Engineer: The target is the energy transducer TonB from Stenotrophomonas indicatrix: MTYWKPVEGTFRPQLNVDPGRVPFAEEVTVAYSVNKRGRTYDVKVVEAKPSTAFSGWALNAVKAMRFTATDSNTERTPIRSEMTARWGGGK

The starting antibody Fv, numbered sequentially along each chain, is: VH: EVQLEESGPELVKPGASVKISCKASGYSITNYDMNWLRQKPGQGLEWIGWVFDDVSGYNEKFKDKATLTADTSSSIVYMHLSSLTSDDNAVYFCTRLDFEAYFDYWGEGTLLTVSS VL: DILMTQTPLSLPVSLGDQASISCRSSQSLLYKNGISYLEWYLQKPGQSPTLLIYKASNRYSGVPDRFSGSGSGTDFTLKISRVEAEDLGVYYCFQVLSPPLTFGAGTKLEVK

Predicted complex (target, then binder):
């Protein structure tokens, strides 16, 4: 993102999984806004693939993200953006 | 053991609203999406939508009919159905979506009857 | 929307027969990870549905091995090698690849 940079390590999806089972790859696209303090708000699911599984987990992960303004964003202007959260995807 | 306990049968008049509950035990509802389905008498299953905490997603067919909410402190998920007509006569199921993308636990179903 | 077409809609059998149920989707259920997101559920009269098969061919825990699922993409089959009385009811295929999530119309397995 040109105006805001995510703080490394603040995207942390967490799951309780049964022993011996791991989530397969999933994609959830989440729309969110970033305020002047670098916090997300107005978080919504745009699309899930394959369907709905873990969409709530992706929402929580995006809600916990933090951002810092880039040098080009001296006004700390709020933005609206999207992120695709991916789950699993192989070993 | 995981259990989903739905509220009992509802008999309502046209134009009314109803709120159906699904109480989860044996796991934390902060870890799984809860889904709702509808089955009209003698018919198949329709997916209504899902809810997780304060966020929900809907089948467009039900977007103006159903509102899904969760109370994580009490482990209860709710479905609010508005402007009821006889077209809403059905059994309504809550079900948990597992990490492998399947419905592993189901409520017993809530029969809704909208009498003319 | 992905339409799910089951055939037959009614399948009368004698106990001990093999049964075979077809499900076809209007769009491929095969995801880029090589998995087809197709499921089979059994609903007995007056009960909630129960899961039999997920990801086209995986039996859910506790499901007898007389149940088998096969197929990929758009064409799927559920087979019951020897039908027992507890297998009677309505079978649904279900796609979980893309919202809105959609079921087939059901196949009623009943004694002839």

Analyst: The complex structures and the binding effects judged from them are all computed, not measured.

Engineer: What comes of light K55F in CDR-L2 with light P99T in CDR-L3?

Analyst: The mutant is a poorer predicted binder, so the start remains the reference. Neither settles reliably on the target, leaving no contacts to explain the difference.

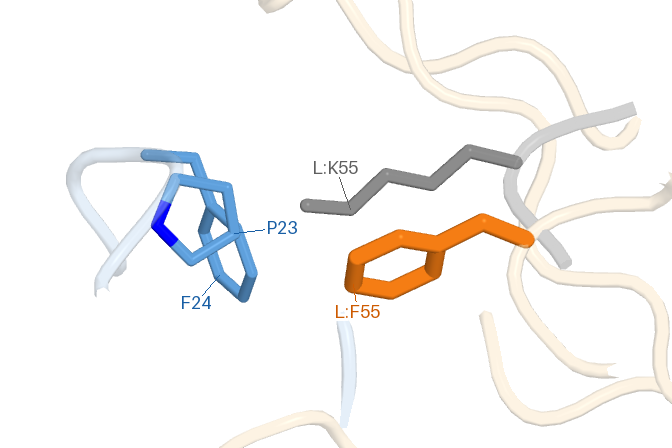
Light K55F near target P23 and F24, with the old side chain gray, the new one orange and target residues blue. Each close-up shows one of several predicted models, with close polar atoms joined by dashes; the text counts only contacts that most of the models share.

Engineer: How about heavy L97R in CDR-H3 with light L97M in CDR-L3?

Analyst: Predicted affinity rises, and this becomes the reference. A binding pose emerges, with light M97 against target loop residue P50, while heavy R97 finds no consistent partner. Flexible methionine may fit the proline ring well, but neither edit can take sole credit.

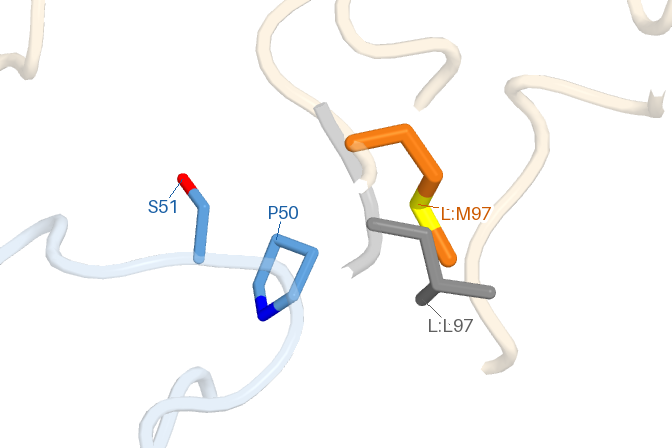
Light L97M with target P50 and S51.

Engineer: And heavy D33Q, in CDR-H1?

Analyst: It is less likely to bind, by the model, and is dropped. The aspartate hydrogen-bonds to the backbone of G56 in the target's helix. With the longer, neutral glutamine the pose becomes uncertain, perhaps because this reference depends on that bond.

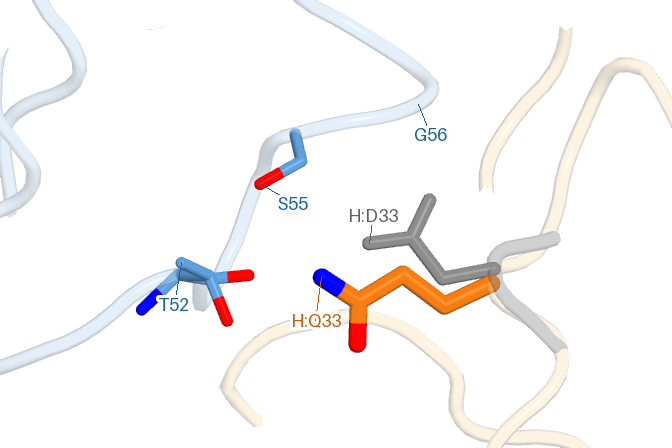
Heavy D33Q laid onto the reference pose, with target T52, S55 and G56.

Engineer: What about heavy T30D and D33Y, both in CDR-H1?

Analyst: Predicted affinity falls sharply, and neither is kept. In the reference, heavy T30's backbone hydrogen-bonds to target N60, and heavy D33 bonds to target G56. The mutant has no dependable pose; either the relocated charge or the bulky ring could disturb this approach to the helix.

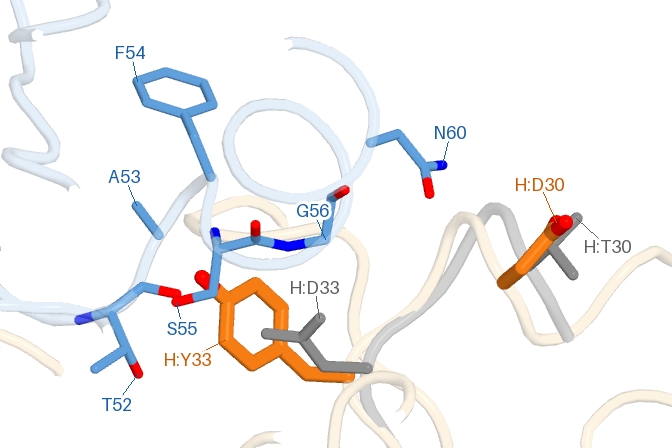
Heavy T30D and D33Y laid onto the reference pose, with target T52 through G56 and N60.

Engineer: What does light V96L do in CDR-L3?

Analyst: Predicted affinity hardly moves, so the reference stays. Both residues hydrogen-bond to target S51 through their backbone, which needs no particular side chain. Elsewhere, light N33 loses contact with target F24.

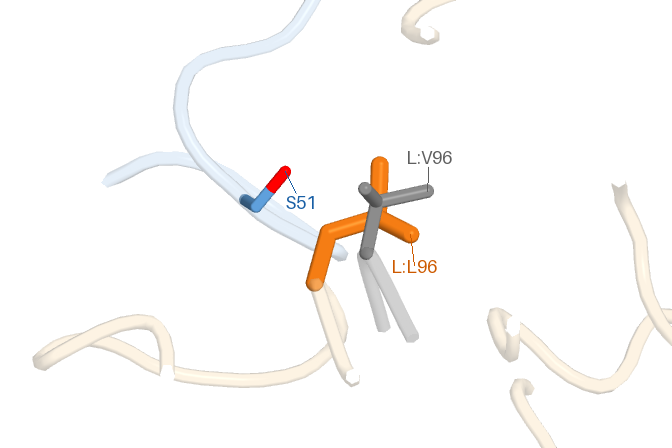
Light V96L with target S51.

Engineer: And light P99D, in the same loop?

Analyst: This is a better predicted binder and the new reference. Proline only grazes target S51, whereas aspartate sits against target T52 and hydrogen-bonds to both its side chain and backbone. A short carboxylate is well suited to accepting such bonds. Heavy W50 also gains a hydrogen bond to T52, and light L101 meets target A53, suggesting that both chains close around this loop.

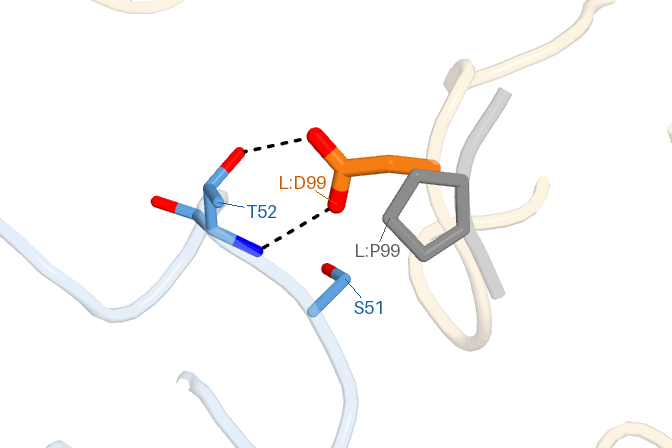
Light P99D with target S51 and T52.

Engineer: How does light V96T with light D99Q fare?

Analyst: By the model it is much less likely to bind, and we keep the reference. There, light V96 lies against target A53 and F54, while light D99 grips T52. Threonine brings a hydroxyl to a nonpolar patch, and glutamine changes both reach and charge. Either might explain why no reliable pose remains.

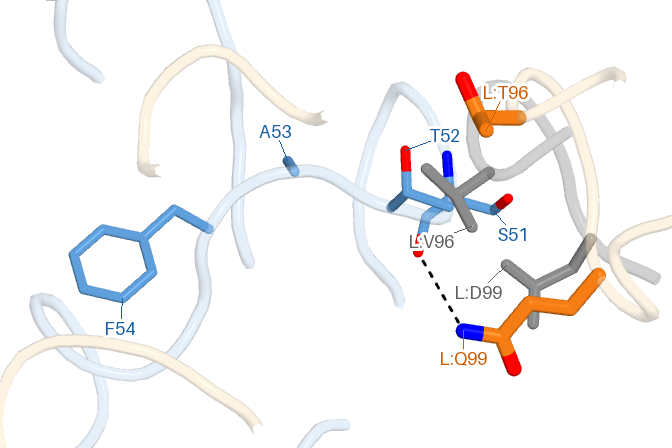
Light V96T and D99Q with target S51, T52, A53 and F54.

Engineer: What about light D99G alone?

Analyst: Predicted affinity falls, so aspartate stays. Glycine has no side chain to bond with target T52 and merely brushes S51. Heavy W50 also loses T52, and heavy A101 loses target F54, which suggests that the aspartate supports contacts beyond its own.

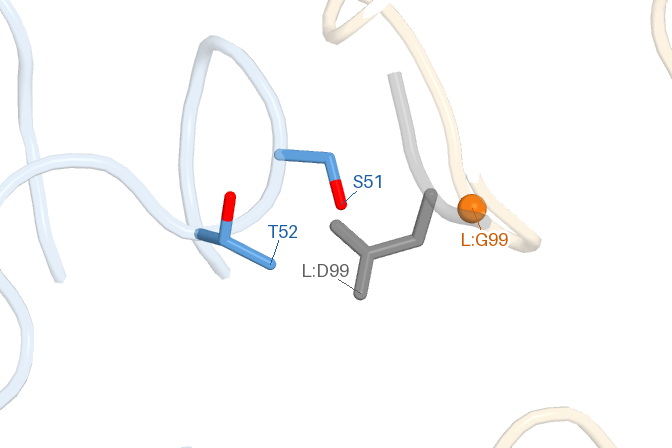
Light D99G with target S51 and T52.

Engineer: What happens with heavy N31S in CDR-H1 and heavy W50L in CDR-H2?

Analyst: The result is a far poorer predicted binder and is set aside. Heavy N31 has little contact with target N60, but heavy W50 covers target V45, T52, S55 and L59 and hydrogen-bonds to T52. Leucine offers neither that broad face nor a side-chain donor. It is the likelier reason the pose is lost, though the pairing prevents certainty.

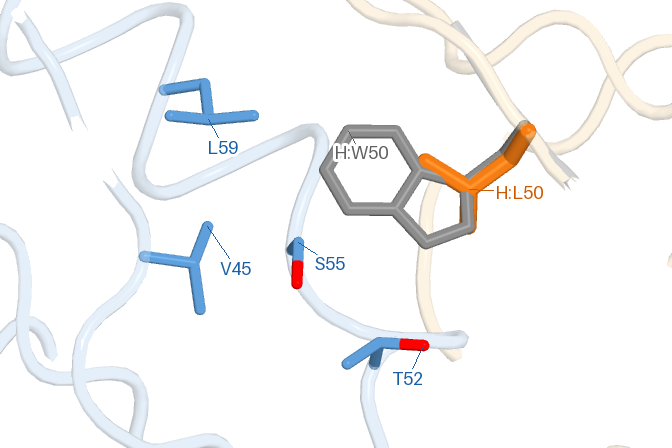
Heavy W50L laid onto the reference pose, with target V45, T52, S55 and L59.

Engineer: And heavy N31D with light M97L?

Analyst: Predicted affinity drops steeply, leaving the reference unchanged. The mutant cannot be placed with confidence. It adds charge at the edge of target N60 and replaces the methionine against target P50 with the original branched leucine. That fits a preference for methionine without isolating it.

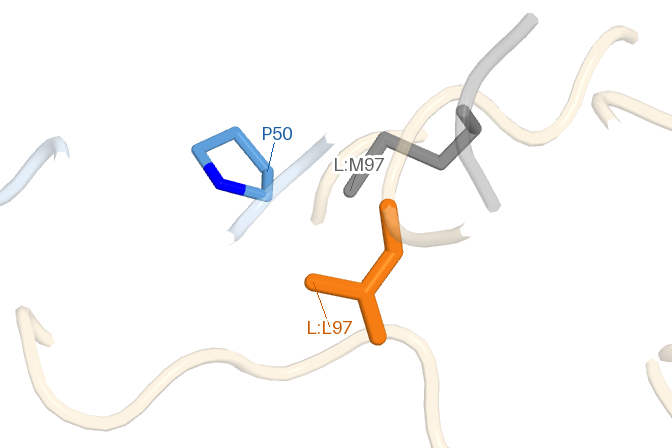
Light M97L with target P50.

Engineer: What does light S98L do in CDR-L3?

Analyst: It makes binding much less likely, by the model, and is discarded. Serine skims target P50 and S51; leucine skims only P50, and the pose moves. Heavy D98 and E100 gain salt bridges to target R21, and light Y37 reaches target F24, but light L101 leaves target A53. The added bulk may favor a poorer arrangement, though these contacts do not explain so large a fall.

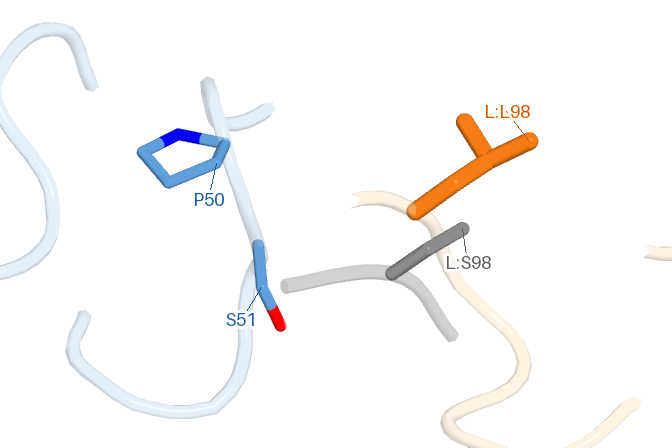
Light S98L with target P50 and S51.

Engineer: How about heavy D53N in CDR-H2 with light D99F?

Analyst: Predicted affinity falls a long way, so both aspartates stay. Heavy D53 forms a salt bridge with target K63, which neutral asparagine cannot do, and phenylalanine cannot replace light D99's hydrogen bonds to target T52. No convincing pose survives, and the two effects cannot be separated.

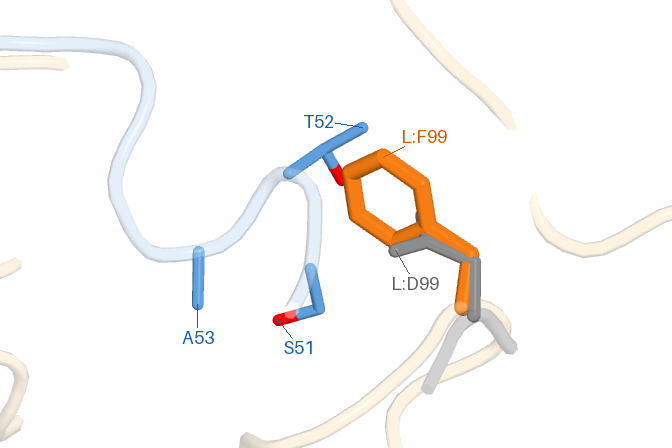
Light D99F laid onto the reference pose, with target S51, T52 and A53.

Engineer: And heavy F99Y in CDR-H3 with light D99L?

Analyst: This mutant is a poorer predicted binder and is not kept. The pose shifts, with tyrosine touching target V17 and F54 as well as W57, which the phenylalanine already meets. Leucine rests on target S51 instead of bonding to T52. As with glycine there, heavy W50 loses T52 and heavy A101 loses F54, so the missing aspartate is a plausible cause.

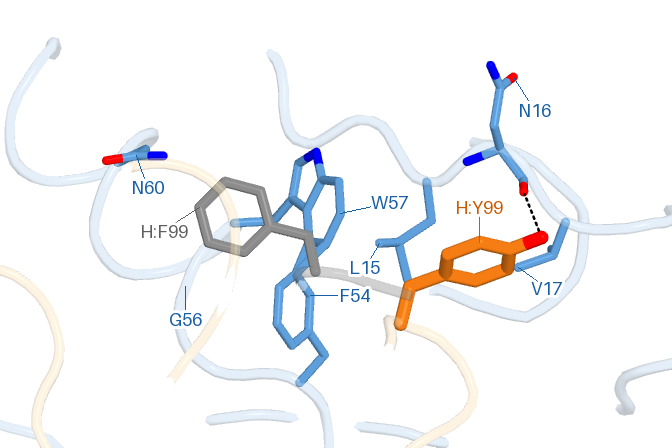
Heavy F99Y with target L15, N16, V17, F54, G56, W57 and N60.

Engineer: What comes of heavy F52S and D54W in CDR-H2?

Analyst: The model rates it less likely to bind, and the reference holds. Heavy F52 lies along the target helix at G56, L59, N60 and K63, whereas serine only hydrogen-bonds to K63. Tryptophan trades heavy D54's salt bridge with K63 for packing against it and target V43. Heavy T30 and D33 gain hydrogen bonds to target K63 and S55 respectively, while heavy R97 loses a contact it has in this reference, with target A53. The gains apparently cannot repay the losses.

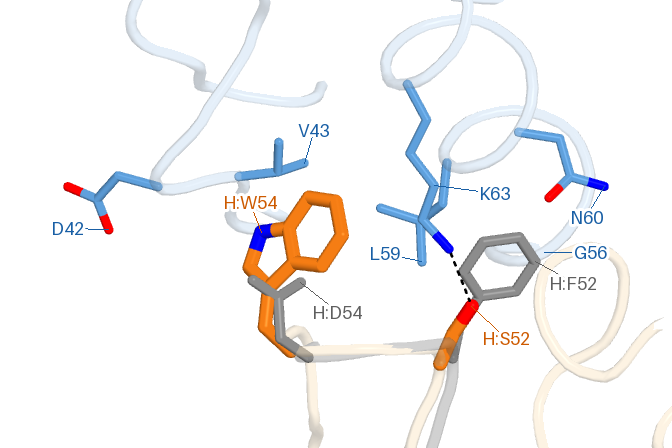
Heavy F52S and D54W with target D42, V43, G56, L59, N60 and K63.

Engineer: What about heavy W50L with light V96I?

Analyst: Predicted affinity falls heavily, and neither is carried forward. The pose is again unreliable without the tryptophan spanning target V45, T52, S55 and L59. Isoleucine preserves valine's nonpolar character beside target A53 and F54, so suspicion rests on W50L, although it is not tested alone.

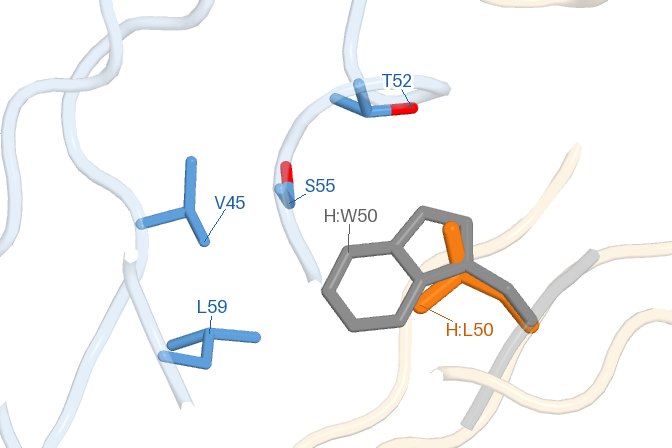
Heavy W50L laid onto the reference pose, with target V45, T52, S55 and L59.

Engineer: And heavy D33Q with light V96L?

Analyst: It is more likely to bind, by the model, and becomes the reference. Heavy D33 by now only grazes target T52 and G56. Glutamine reaches further, hydrogen-bonding to T52's backbone and to S55 while resting against A53. Light L96 keeps valine's backbone bond to target S51 and its packing on A53 and F54.

The new contacts point to glutamine, yet alone it lowers predicted affinity in the earlier reference, where leucine alone is neutral. Light D99, added since, may position the target loop to suit it, or the two edits may cooperate.

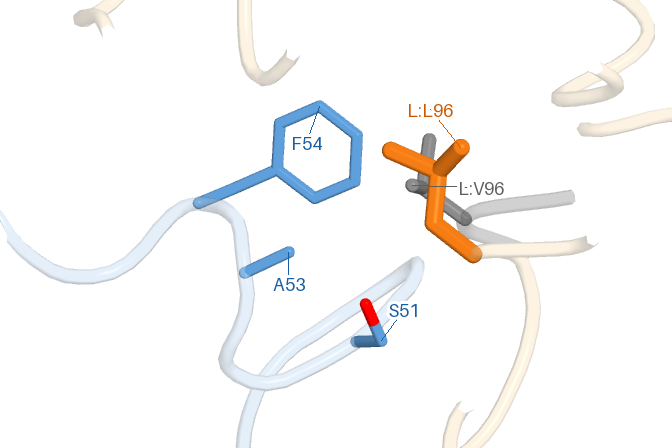
Light V96L with target S51, A53 and F54.

Engineer: What does heavy F99H do?

Analyst: It is about as good a predicted binder, so phenylalanine stays. Histidine rests against target W87 instead of W57, and one ring-to-tryptophan contact seems to substitute for the other.

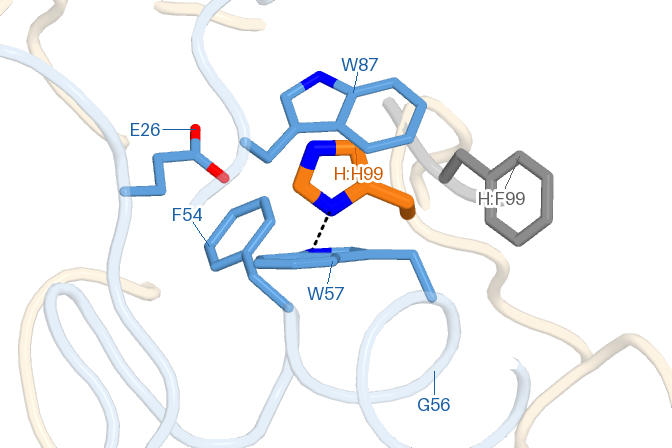
Heavy F99H with target E26, F54, G56, W57 and W87.

Engineer: Which design comes out best overall?

Analyst: The one carrying heavy D33Q and L97R with light V96L, L97M and P99D. It is a far better predicted binder than the start, though its modelled interface is only moderately confident: VH: EVQLEESGPELVKPGASVKISCKASGYSITNYQMNWLRQKPGQGLEWIGWVFDDVSGYNEKFKDKATLTADTSSSIVYMHLSSLTSDDNAVYFCTRRDFEAYFDYWGEGTLLTVSS VL: DILMTQTPLSLPVSLGDQASISCRSSQSLLYKNGISYLEWYLQKPGQSPTLLIYKASNRYSGVPDRFSGSGSGTDFTLKISRVEAEDLGVYYCFQLMSDPLTFGAGTKLEVK

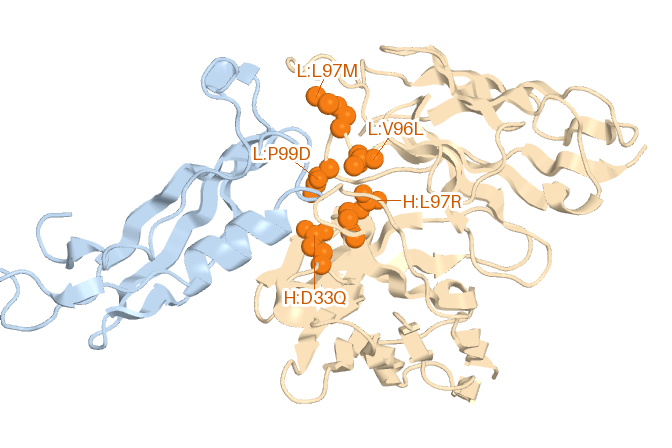
The final complex, with the target pale blue, the binder pale orange and side chains that differ from the start as orange spheres.

Engineer: What does this target want from a binder?

Analyst: The predictions favor gripping the target's P50 to F54 loop with both chains. The clearest evidence is for aspartate at light 99, bonding to target T52. With that present, glutamine at heavy 33 reaches T52 and S55. Nonpolar side chains accompany them: methionine at light 97 on target P50, and valine or leucine at light 96 on A53 and F54. Heavy R97 and light L101 also meet A53.

Along the target helix, the predictions favor broad aromatics at heavy 50 and 52 and aspartates at heavy 53 and 54 facing K63, though that evidence comes from paired edits. Heavy 99 accepts phenylalanine or histidine. Light Y31, K32, N33 and Y37 border target P23 to E26, but their preferences are untested.

The predictions argue against removing the light 99 carboxylate, placing bulky leucine at light 98, shrinking the heavy CDR-H2 aromatics or giving up the salt bridges to target K63.